# Designing against the DUF6911 protein: a review of one antibody Fv

The target is a DUF6911 family protein from Pectobacteriaceae, possibly one domain of it. The binder is an antibody Fv with a heavy chain (HC) and a light chain (LC).

Target: MERIEGKKGTLTIDVINSNESEAECLQLRTEKGFYFMTLGGVKDGEYVVKTYRDLSQPDIEIMILGDNWPAQNITKNFDIVKLVFKEFFDTGNVETRLLN

Starting design: VH: QVQLVESGGGSVQPGRSLRLSCEASGFTFSSYNMHWVRQPPGKGLEWVSSIFASNGLTAYADSVKGRFTISRDNARNSLYLQMNSLRLEDTAFYYCAKPALRGSRRSFNLEYWGQGTLVTVSS VL: QSVLTQPPSASGTPGQRVTISCSGSSSNIRYGGVYWYQQLPGTAPKLLIYRYDKRASGVPDRFSGSRSGTSASLAISGLRSEDEADYYCAAAERDPFKGVVFGTGTKVTVL

This is the structural model for those sequences.
């Protein structure tokens, strides 16, 4: 985790469902201290994606790795990133309060 | 009685722009993620772009990133694809498609497709 | 890079069983839903199979799907002339922003 703080790139953690029909995936995209996290996958043919959300941010976009993302879905706080990834690693899920 | 009707196709020169529309009816449009899939004449299917209902986030195939923009107008039950900087390889039938399931829980089991609209890019 | 590989063609006589393979990877078929589409000439694709083995509404039970590891298969039993079409497999990518990958397509001919 600390290896990517303030860096540029993508980090992905997968959970493989034992039923063979599903996978869950936590992904971080980051550049220049901006962090965009998604928790998603295919479950029973459904694509489910949850994101960080901070509605106090302006309705603008920030470029990360060549793509534009809503600022309301981005954090600059790496401690939030660590908390999300630790929870996912420890439990295989993330609380709705953190990603929704 | 789900209906998807694409429009806006045509012939254009490389470097030009087109805007495709898809008019939807027979379902609660705002509850569903929506997709664009294309097919070059005589060739296979290629996913182009998706827009998620729950959070409005978008996804694009690498071949169209930076040139194409997907959007929706839930009040008009309409899906759009703005295609800029068109290239010869963008020549295809463009389909809008809807999954069977609704909400932020989307699947790629695209059950309903429009008839497609043809985009031809040639000099 | 992400491409599902299918045989370019398959054929059979009426009443026979035809199978179509679909080879993918651990980034798609192994983790996600697998879909099969039928495309008749001049028409939009029609969903046959989702979640690798579930038939869509109105699809006859002579169509069946399966998955093993990074590969999937569609079987058409009791082949009929109206089954002459192009068939595409598809799979969701595990990265939610990489969408779905389609197979190369298989043309089924009824002899």

Binder residues carry HC or LC and are counted sequentially along each chain, not by an antibody scheme. All other residues belong to the target.

## The target site

The site is a strand-rich face with loops at its edges. It mixes nonpolar and aromatic residues (F36, V42, Y47, V48, V49, W69, P70) with many acids (D14, E20, E22, E24, E46, D67) and a few bases (R29, K50, R53). The structures and the outcomes alike are predictions drawn from modelled interfaces; nothing here was measured.

## CDR-H2, with CDR-H3 and CDR-L1

Variant 1 combined HC F52H in CDR-H2 with HC S104D in CDR-H3. Carrying both changes, the binder was predicted to be impaired in binding relative to the starting design, which remained the working design. Neither version gave a trustworthy model of the interface, so contacts cannot explain the result. One possible factor is that S104D adds negative charge against an acid-rich face.

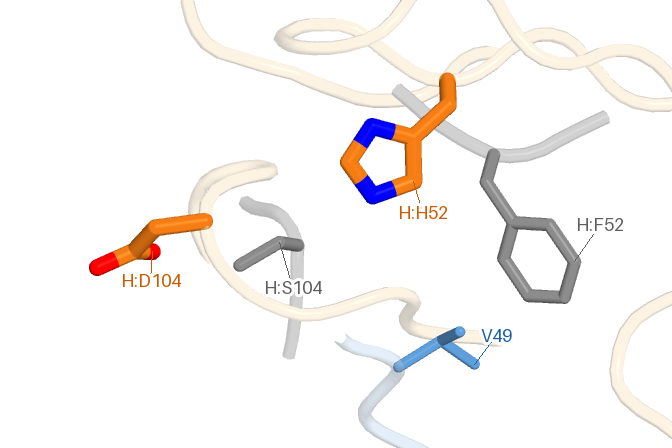
HC F52H and HC S104D in close-up, with the old side chains gray, the new ones orange and target V49 blue. The close-ups each come from a single predicted structure, whose polar contacts are dashed; only those that persist from model to model count as bonds in the text.

Variant 2 combined HC T58Y in CDR-H2 with LC R30E in CDR-L1. Introduced into this binder, the pair was predicted to impair binding to the target, and the working design stood. The contacts were again unresolved before and after. R30E reverses a positive charge, which may suit an acidic surface poorly, but T58Y also added bulk and the two were not separated.

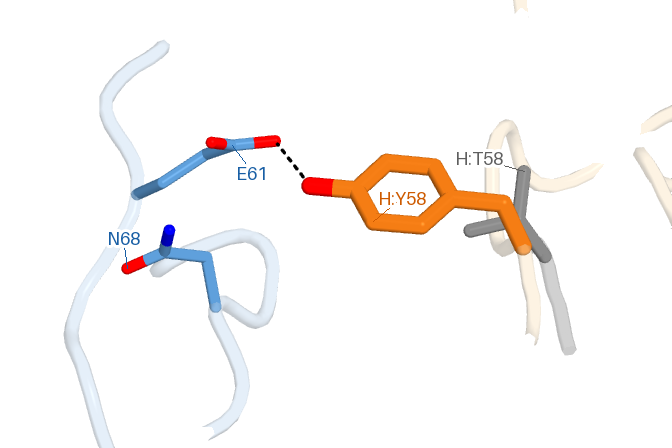
HC T58Y in close-up, with target E61 and N68.

## CDR-H3 and CDR-L3

Variant 3 placed HC R102Y beside HC G103P, both in CDR-H3. The way I see it, the pair was a predicted non-event for binding, and it was not carried forward. It trades a charged side chain for an aromatic one and a flexible glycine for a rigid proline. With no dependable placement on the target for either version, the contacts offer no reason for the flat result.

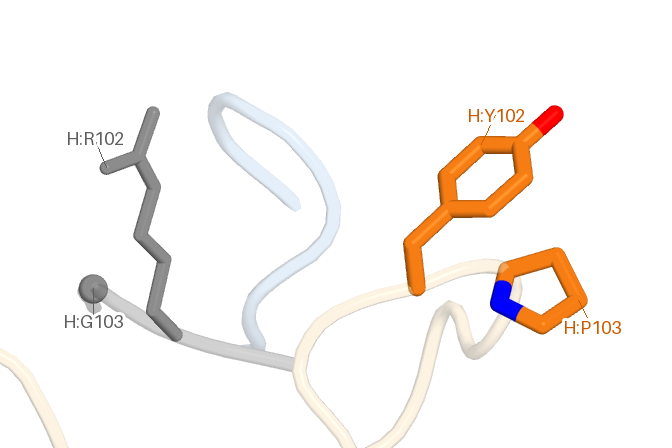
HC R102Y and HC G103P, with the old binder laid onto the new pose; no target residue is close enough to be drawn.

Variant 4 combined HC S107N in CDR-H3 with LC R94N in CDR-L3. With these changes the binder was, relative to the working design, predicted to be impaired in binding, so the working design was kept. No reliable contacts were available on either side of the change. Losing the positive charge of LC R94 near target acids is a plausible cost, though S107N may have contributed.

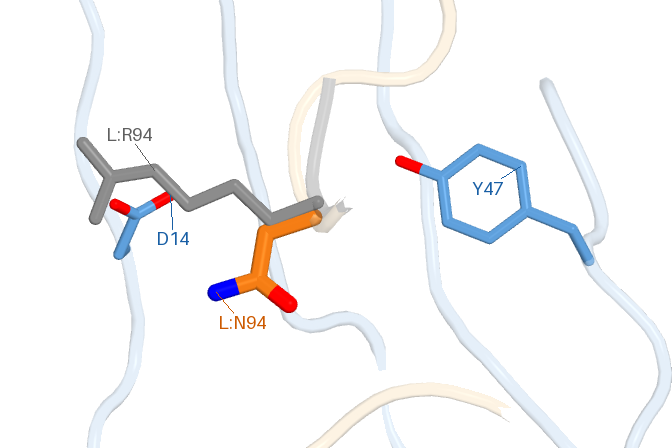
LC R94N in close-up, with target D14 and Y47.

Variant 5 combined HC S107H in CDR-H3 with LC D95Y in CDR-L3. Introduced together, they were predicted to impair binding to the target, and the working design did not change. The interface was still unresolved. D95Y swaps a small negative side chain for a large aromatic one, which may have removed a useful charge, but the model cannot confirm that.

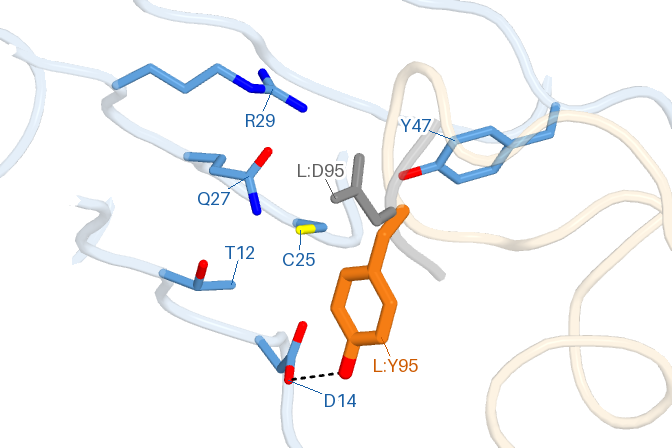
LC D95Y in close-up, with target T12, D14, C25, Q27, R29 and Y47.

Variant 6 combined HC S54F in CDR-H2 with LC F97G in CDR-L3. As I read it, the pair was a predicted loss for binding and was set aside. Contacts could not be assigned with confidence. F97G deletes an entire aromatic side chain, a likely cost if that ring was covering nonpolar surface, while S54F puts a bulky ring where a small polar group had been.

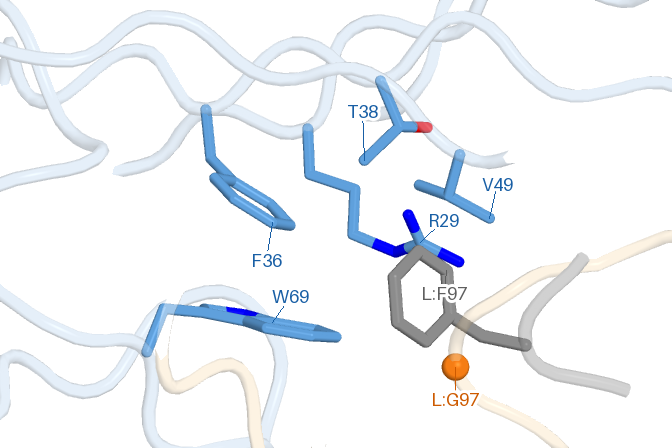
LC F97G in close-up, with target R29, F36, T38, V49 and W69.

Variant 7 combined HC G103P with HC F108L, both in CDR-H3. Carrying them, the binder was predicted to be improved in binding over the working design, and it became the new working design. The model now settled into a usable pose. HC P103 came only lightly against G45, and HC L108 had no lasting contact with the target. The direct contacts therefore do not account for the gain; a stiffer loop is one possibility, and the two changes cannot be told apart.

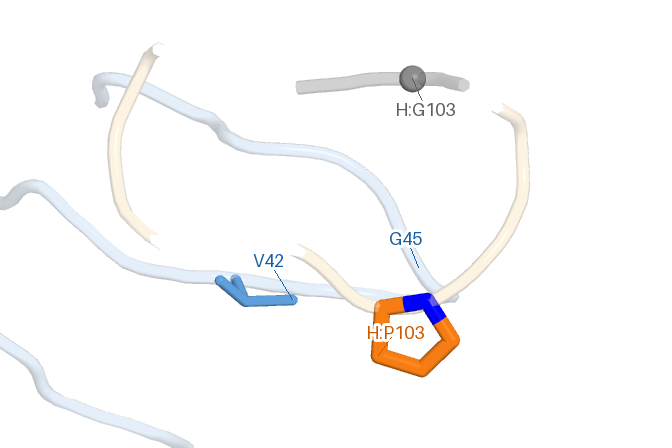
HC G103P, with the old binder laid onto the new pose, and target V42 and G45.

Variant 8 combined HC R106I in CDR-H3 with LC F97Y in CDR-L3. Introduced into this binder, the pair was predicted to impair binding severely, and the working design stayed. Before the change, HC R106 lay against Y47 and LC F97 against F36, T38, V49 and W69. Afterwards neither contact could be placed reliably. Tyrosine's added hydroxyl may fit this largely nonpolar patch badly, but R106I also removed a charge.

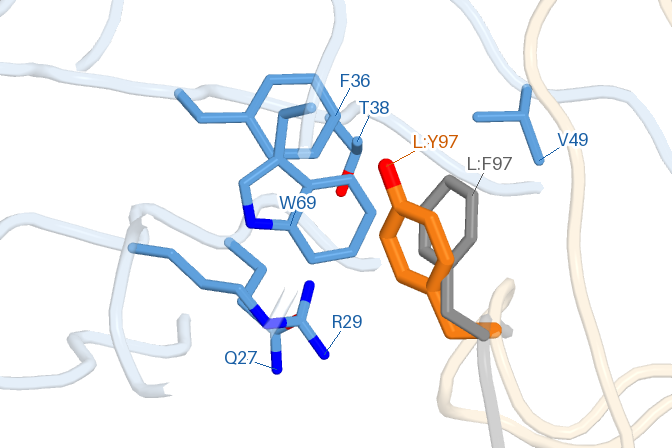
LC F97Y in close-up, with target Q27, R29, F36, T38, V49 and W69.

## CDR-H1 at E46, and CDR-H2 at F36

Variant 9 combined HC Y32L with HC N33I, both in CDR-H1. To my eye the pair was a predicted non-event for binding, so it was not carried forward. HC residue 32 kept its slight contact with E46. HC N33 had hydrogen-bonded to E46 through its backbone and to the backbone of Y47 through its side chain; I33 did neither, and HC S54 lost its hydrogen bond to the backbone of V49. The contacts do not explain why these losses cost so little.

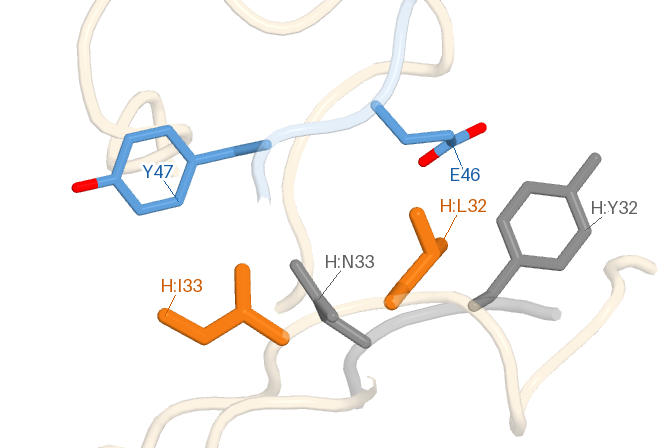
HC Y32L and HC N33I in close-up, with target E46 and Y47.

Variant 10 combined HC L57S in CDR-H2 with LC R30F in CDR-L1. With both in place, the binder was predicted to be far worse at binding than the working design, which was retained. HC L57 had rested against F36, T51 and P70, while LC R30 had no lasting contact. The new model was not reliable at either position. Serine is smaller and more polar, so it probably covers F36 and P70 less well.

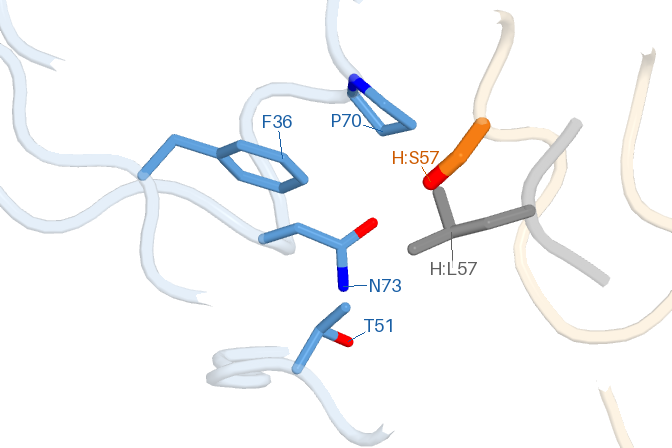
HC L57S in close-up, with target F36, T51, P70 and N73.

## CDR-H3, with CDR-L3 and CDR-H2

Variant 11 combined HC R105L in CDR-H3 with LC P96A in CDR-L3. Introduced together, they were predicted to have almost no effect on binding to the target, and the working design stood. HC R105 had only grazed N19 and S21, and L105 only grazed E24. LC residue 96 stayed against Y47 as alanine, and HC S54 gained contact with V48. With so little contact at stake at HC 105, a flat result is unsurprising.

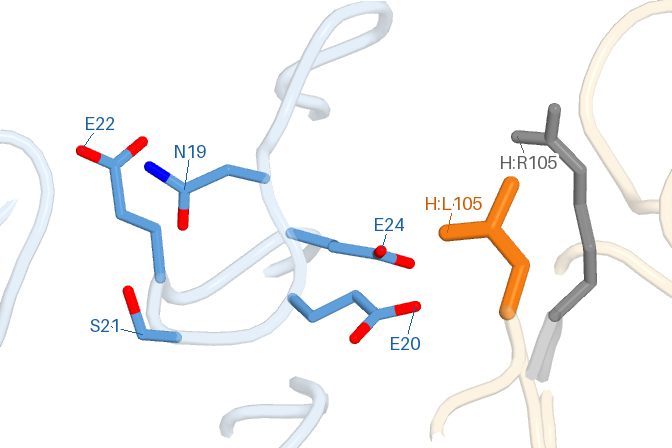
HC R105L in close-up, with target N19, E20, S21, E22 and E24.

Variant 12 combined HC L57Y in CDR-H2 with HC R105Y in CDR-H3. The way I see it, this was a large predicted loss for binding, and the working design was kept. L57's contacts with F36, T51 and P70 could no longer be placed, nor could R105's light ones with N19 and S21. Tyrosine is bulkier and more polar than leucine, so it may not fit L57's place, although R105Y was changed at the same time.

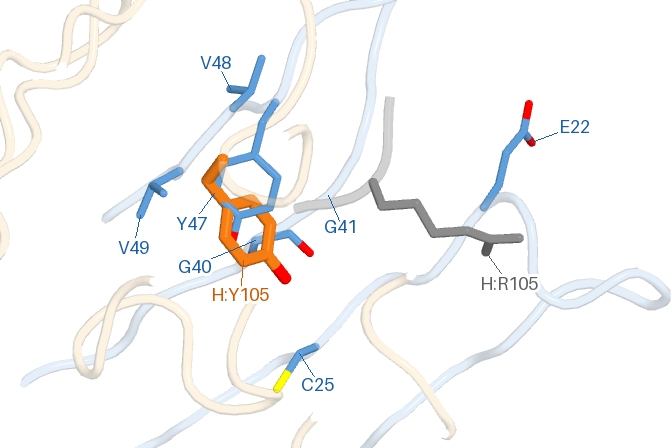
HC R105Y, laid onto the earlier design's pose, with target E22, C25, G40, G41, Y47, V48 and V49.

Variant 13 combined HC R106L in CDR-H3 with LC P96M in CDR-L3. Carrying these, the binder was predicted to be impaired in binding against the working design, which did not change. HC R106 and LC P96 had both rested against Y47, and neither replacement had a dependable placement. Methionine's longer side chain may crowd a spot where proline sat compactly, but R106L also gave up a positive charge.

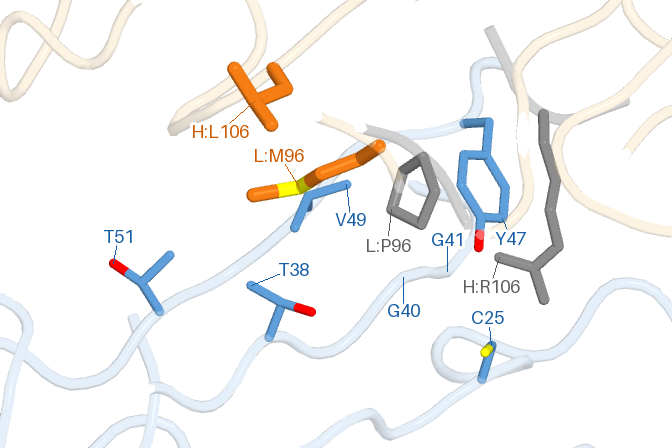
LC P96M and HC R106L in close-up, with target C25, T38, G40, G41, Y47, V49 and T51.

## CDR-H1 at E46, and the light-chain loops

Variant 14 combined HC Y32K in CDR-H1 with HC R102Y in CDR-H3. Introduced into this binder, the pair was predicted to improve binding to the target, and it became the working design. HC Y32 had only brushed E46, whereas K32 formed a salt bridge with it. HC residue 102 went from a slight contact with G45 to slight contacts with V42 and G45. The new charge pair is the likelier source of the gain, though the changes were not tested apart.

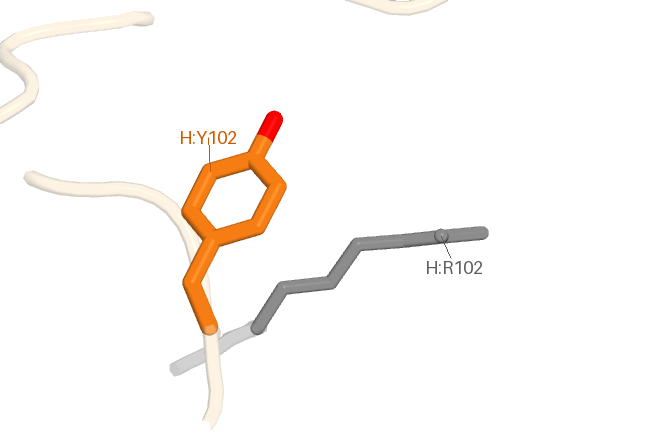
HC R102Y, with the old binder laid onto the new pose; no target residue is close enough to be drawn.

Variant 15 combined LC Y31D in CDR-L1 with LC F97Y in CDR-L3. In my reading it was a large predicted loss for binding, so the working design stayed. LC Y31 had lightly touched D14 and C25, and D31 held no lasting contact. LC residue 97 still lay against T38 and W69, and HC K32 gained packing against E46. Negative charge near D14 may be unfavorable, but these modest shifts do not explain so large a drop.

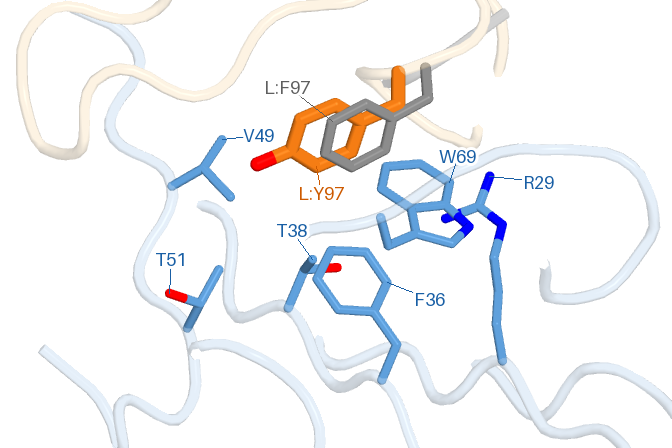
LC F97Y in close-up, with target R29, F36, T38, V49, T51 and W69.

Variant 16 combined HC P99L in CDR-H3 with LC G32S in CDR-L1. With these two changes, the binder was predicted to be improved in binding relative to the working design, and it took over that role. HC P99's faint contact with E46 disappeared, and LC residue 32 had no lasting contact before or after. The pose moved: HC K32 lost its salt bridge with E46 and HC L101 its contact with G45, while HC K98 formed a salt bridge with E46, HC N33 packed against E46 and HC P103 settled on Y47. The gain may come from this rearrangement rather than from the new side chains themselves.

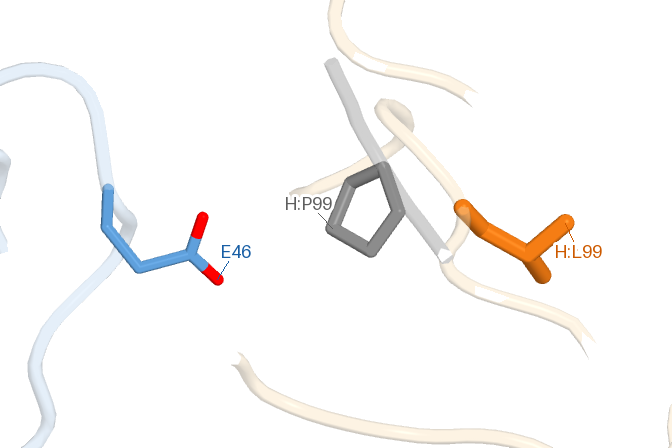
HC P99L in close-up, with target E46.

## CDR-H2 and CDR-H3 together

Variant 17 combined HC L57D in CDR-H2 with HC P103L in CDR-H3. Introduced together, they were predicted to impair binding to the target severely, and the working design was kept. HC L57 gave up F36 and P70, and D57 formed a salt bridge with R53 instead. HC residue 103 moved from Y47 to E46. HC N55 gained contact with V49 and HC R106 a salt bridge with E20, but HC K65 lost its salt bridge with D67, and HC D62 came near that same acid. A charged residue probably cannot replace leucine's nonpolar cover.

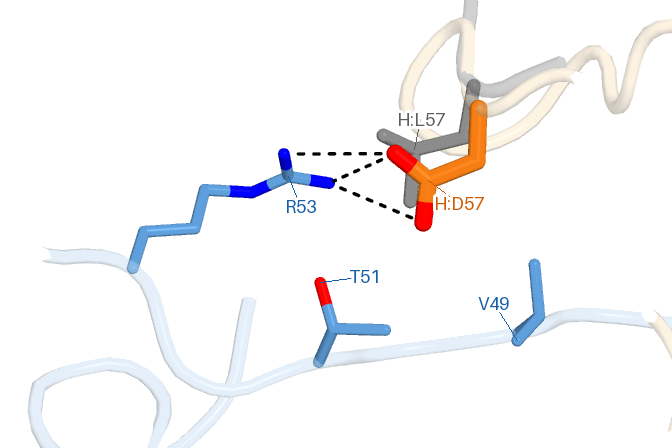
HC L57D, with the old binder laid onto the new pose, and target V49, T51 and R53.

## The final design

The best design was variant 16. It carries HC Y32K, P99L, R102Y, G103P and F108L, plus LC G32S, and was predicted to bind far better than the starting design.

Final design: VH: QVQLVESGGGSVQPGRSLRLSCEASGFTFSSKNMHWVRQPPGKGLEWVSSIFASNGLTAYADSVKGRFTISRDNARNSLYLQMNSLRLEDTAFYYCAKLALYPSRRSLNLEYWGQGTLVTVSS VL: QSVLTQPPSASGTPGQRVTISCSGSSSNIRYSGVYWYQQLPGTAPKLLIYRYDKRASGVPDRFSGSRSGTSASLAISGLRSEDEADYYCAAAERDPFKGVVFGTGTKVTVL

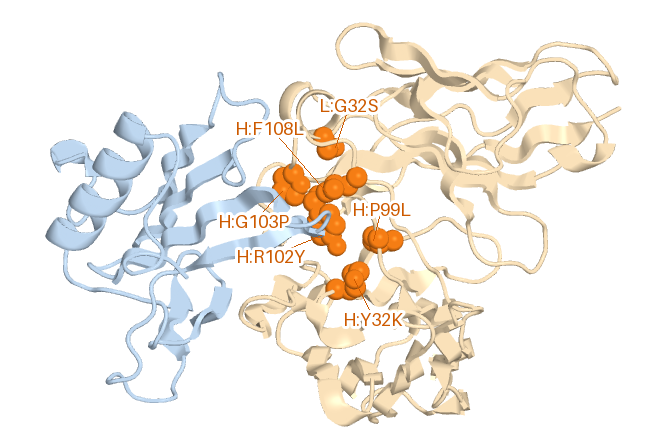
The whole final complex, with the target pale blue, the binder pale orange and the side chains that differ from the start shown as orange spheres.

## What this target wants from a binder

The predictions favor nonpolar cover over F36 and its neighbors. HC L57 sits on F36 and P70, and replacing it with serine, tyrosine or aspartate went with a large predicted loss each time, always alongside another change. LC F97 covers F36, T38, V49 and W69. Glycine there came with a loss and tyrosine with a large one, twice, so phenylalanine looks like the residue to keep.

Y47 is the central aromatic surface, modelled against HC F52, Y102, P103 and S104 and LC P96. Compact side chains seem to suit LC 96: alanine was tolerated, while methionine appeared in a weaker variant.

The acids call for positive charge. In the final model HC K98 pairs with E46, HC K65 with D67 and LC R94 with D14, while LC D95 answers the basic R29. Variants that brought in HC S104D, LC R30E or LC Y31D were all predicted to be worse, so new negative charge facing the acids is best avoided, though none was tested alone. HC R106 is also worth keeping for now, since both nonpolar replacements came with losses.

Some positions look more forgiving. HC R105 reaches E24 through its backbone, and leucine there was tolerated. HC N33 makes several polar contacts, yet isoleucine cost little in an earlier pose. Testing the paired changes singly would show which ones matter.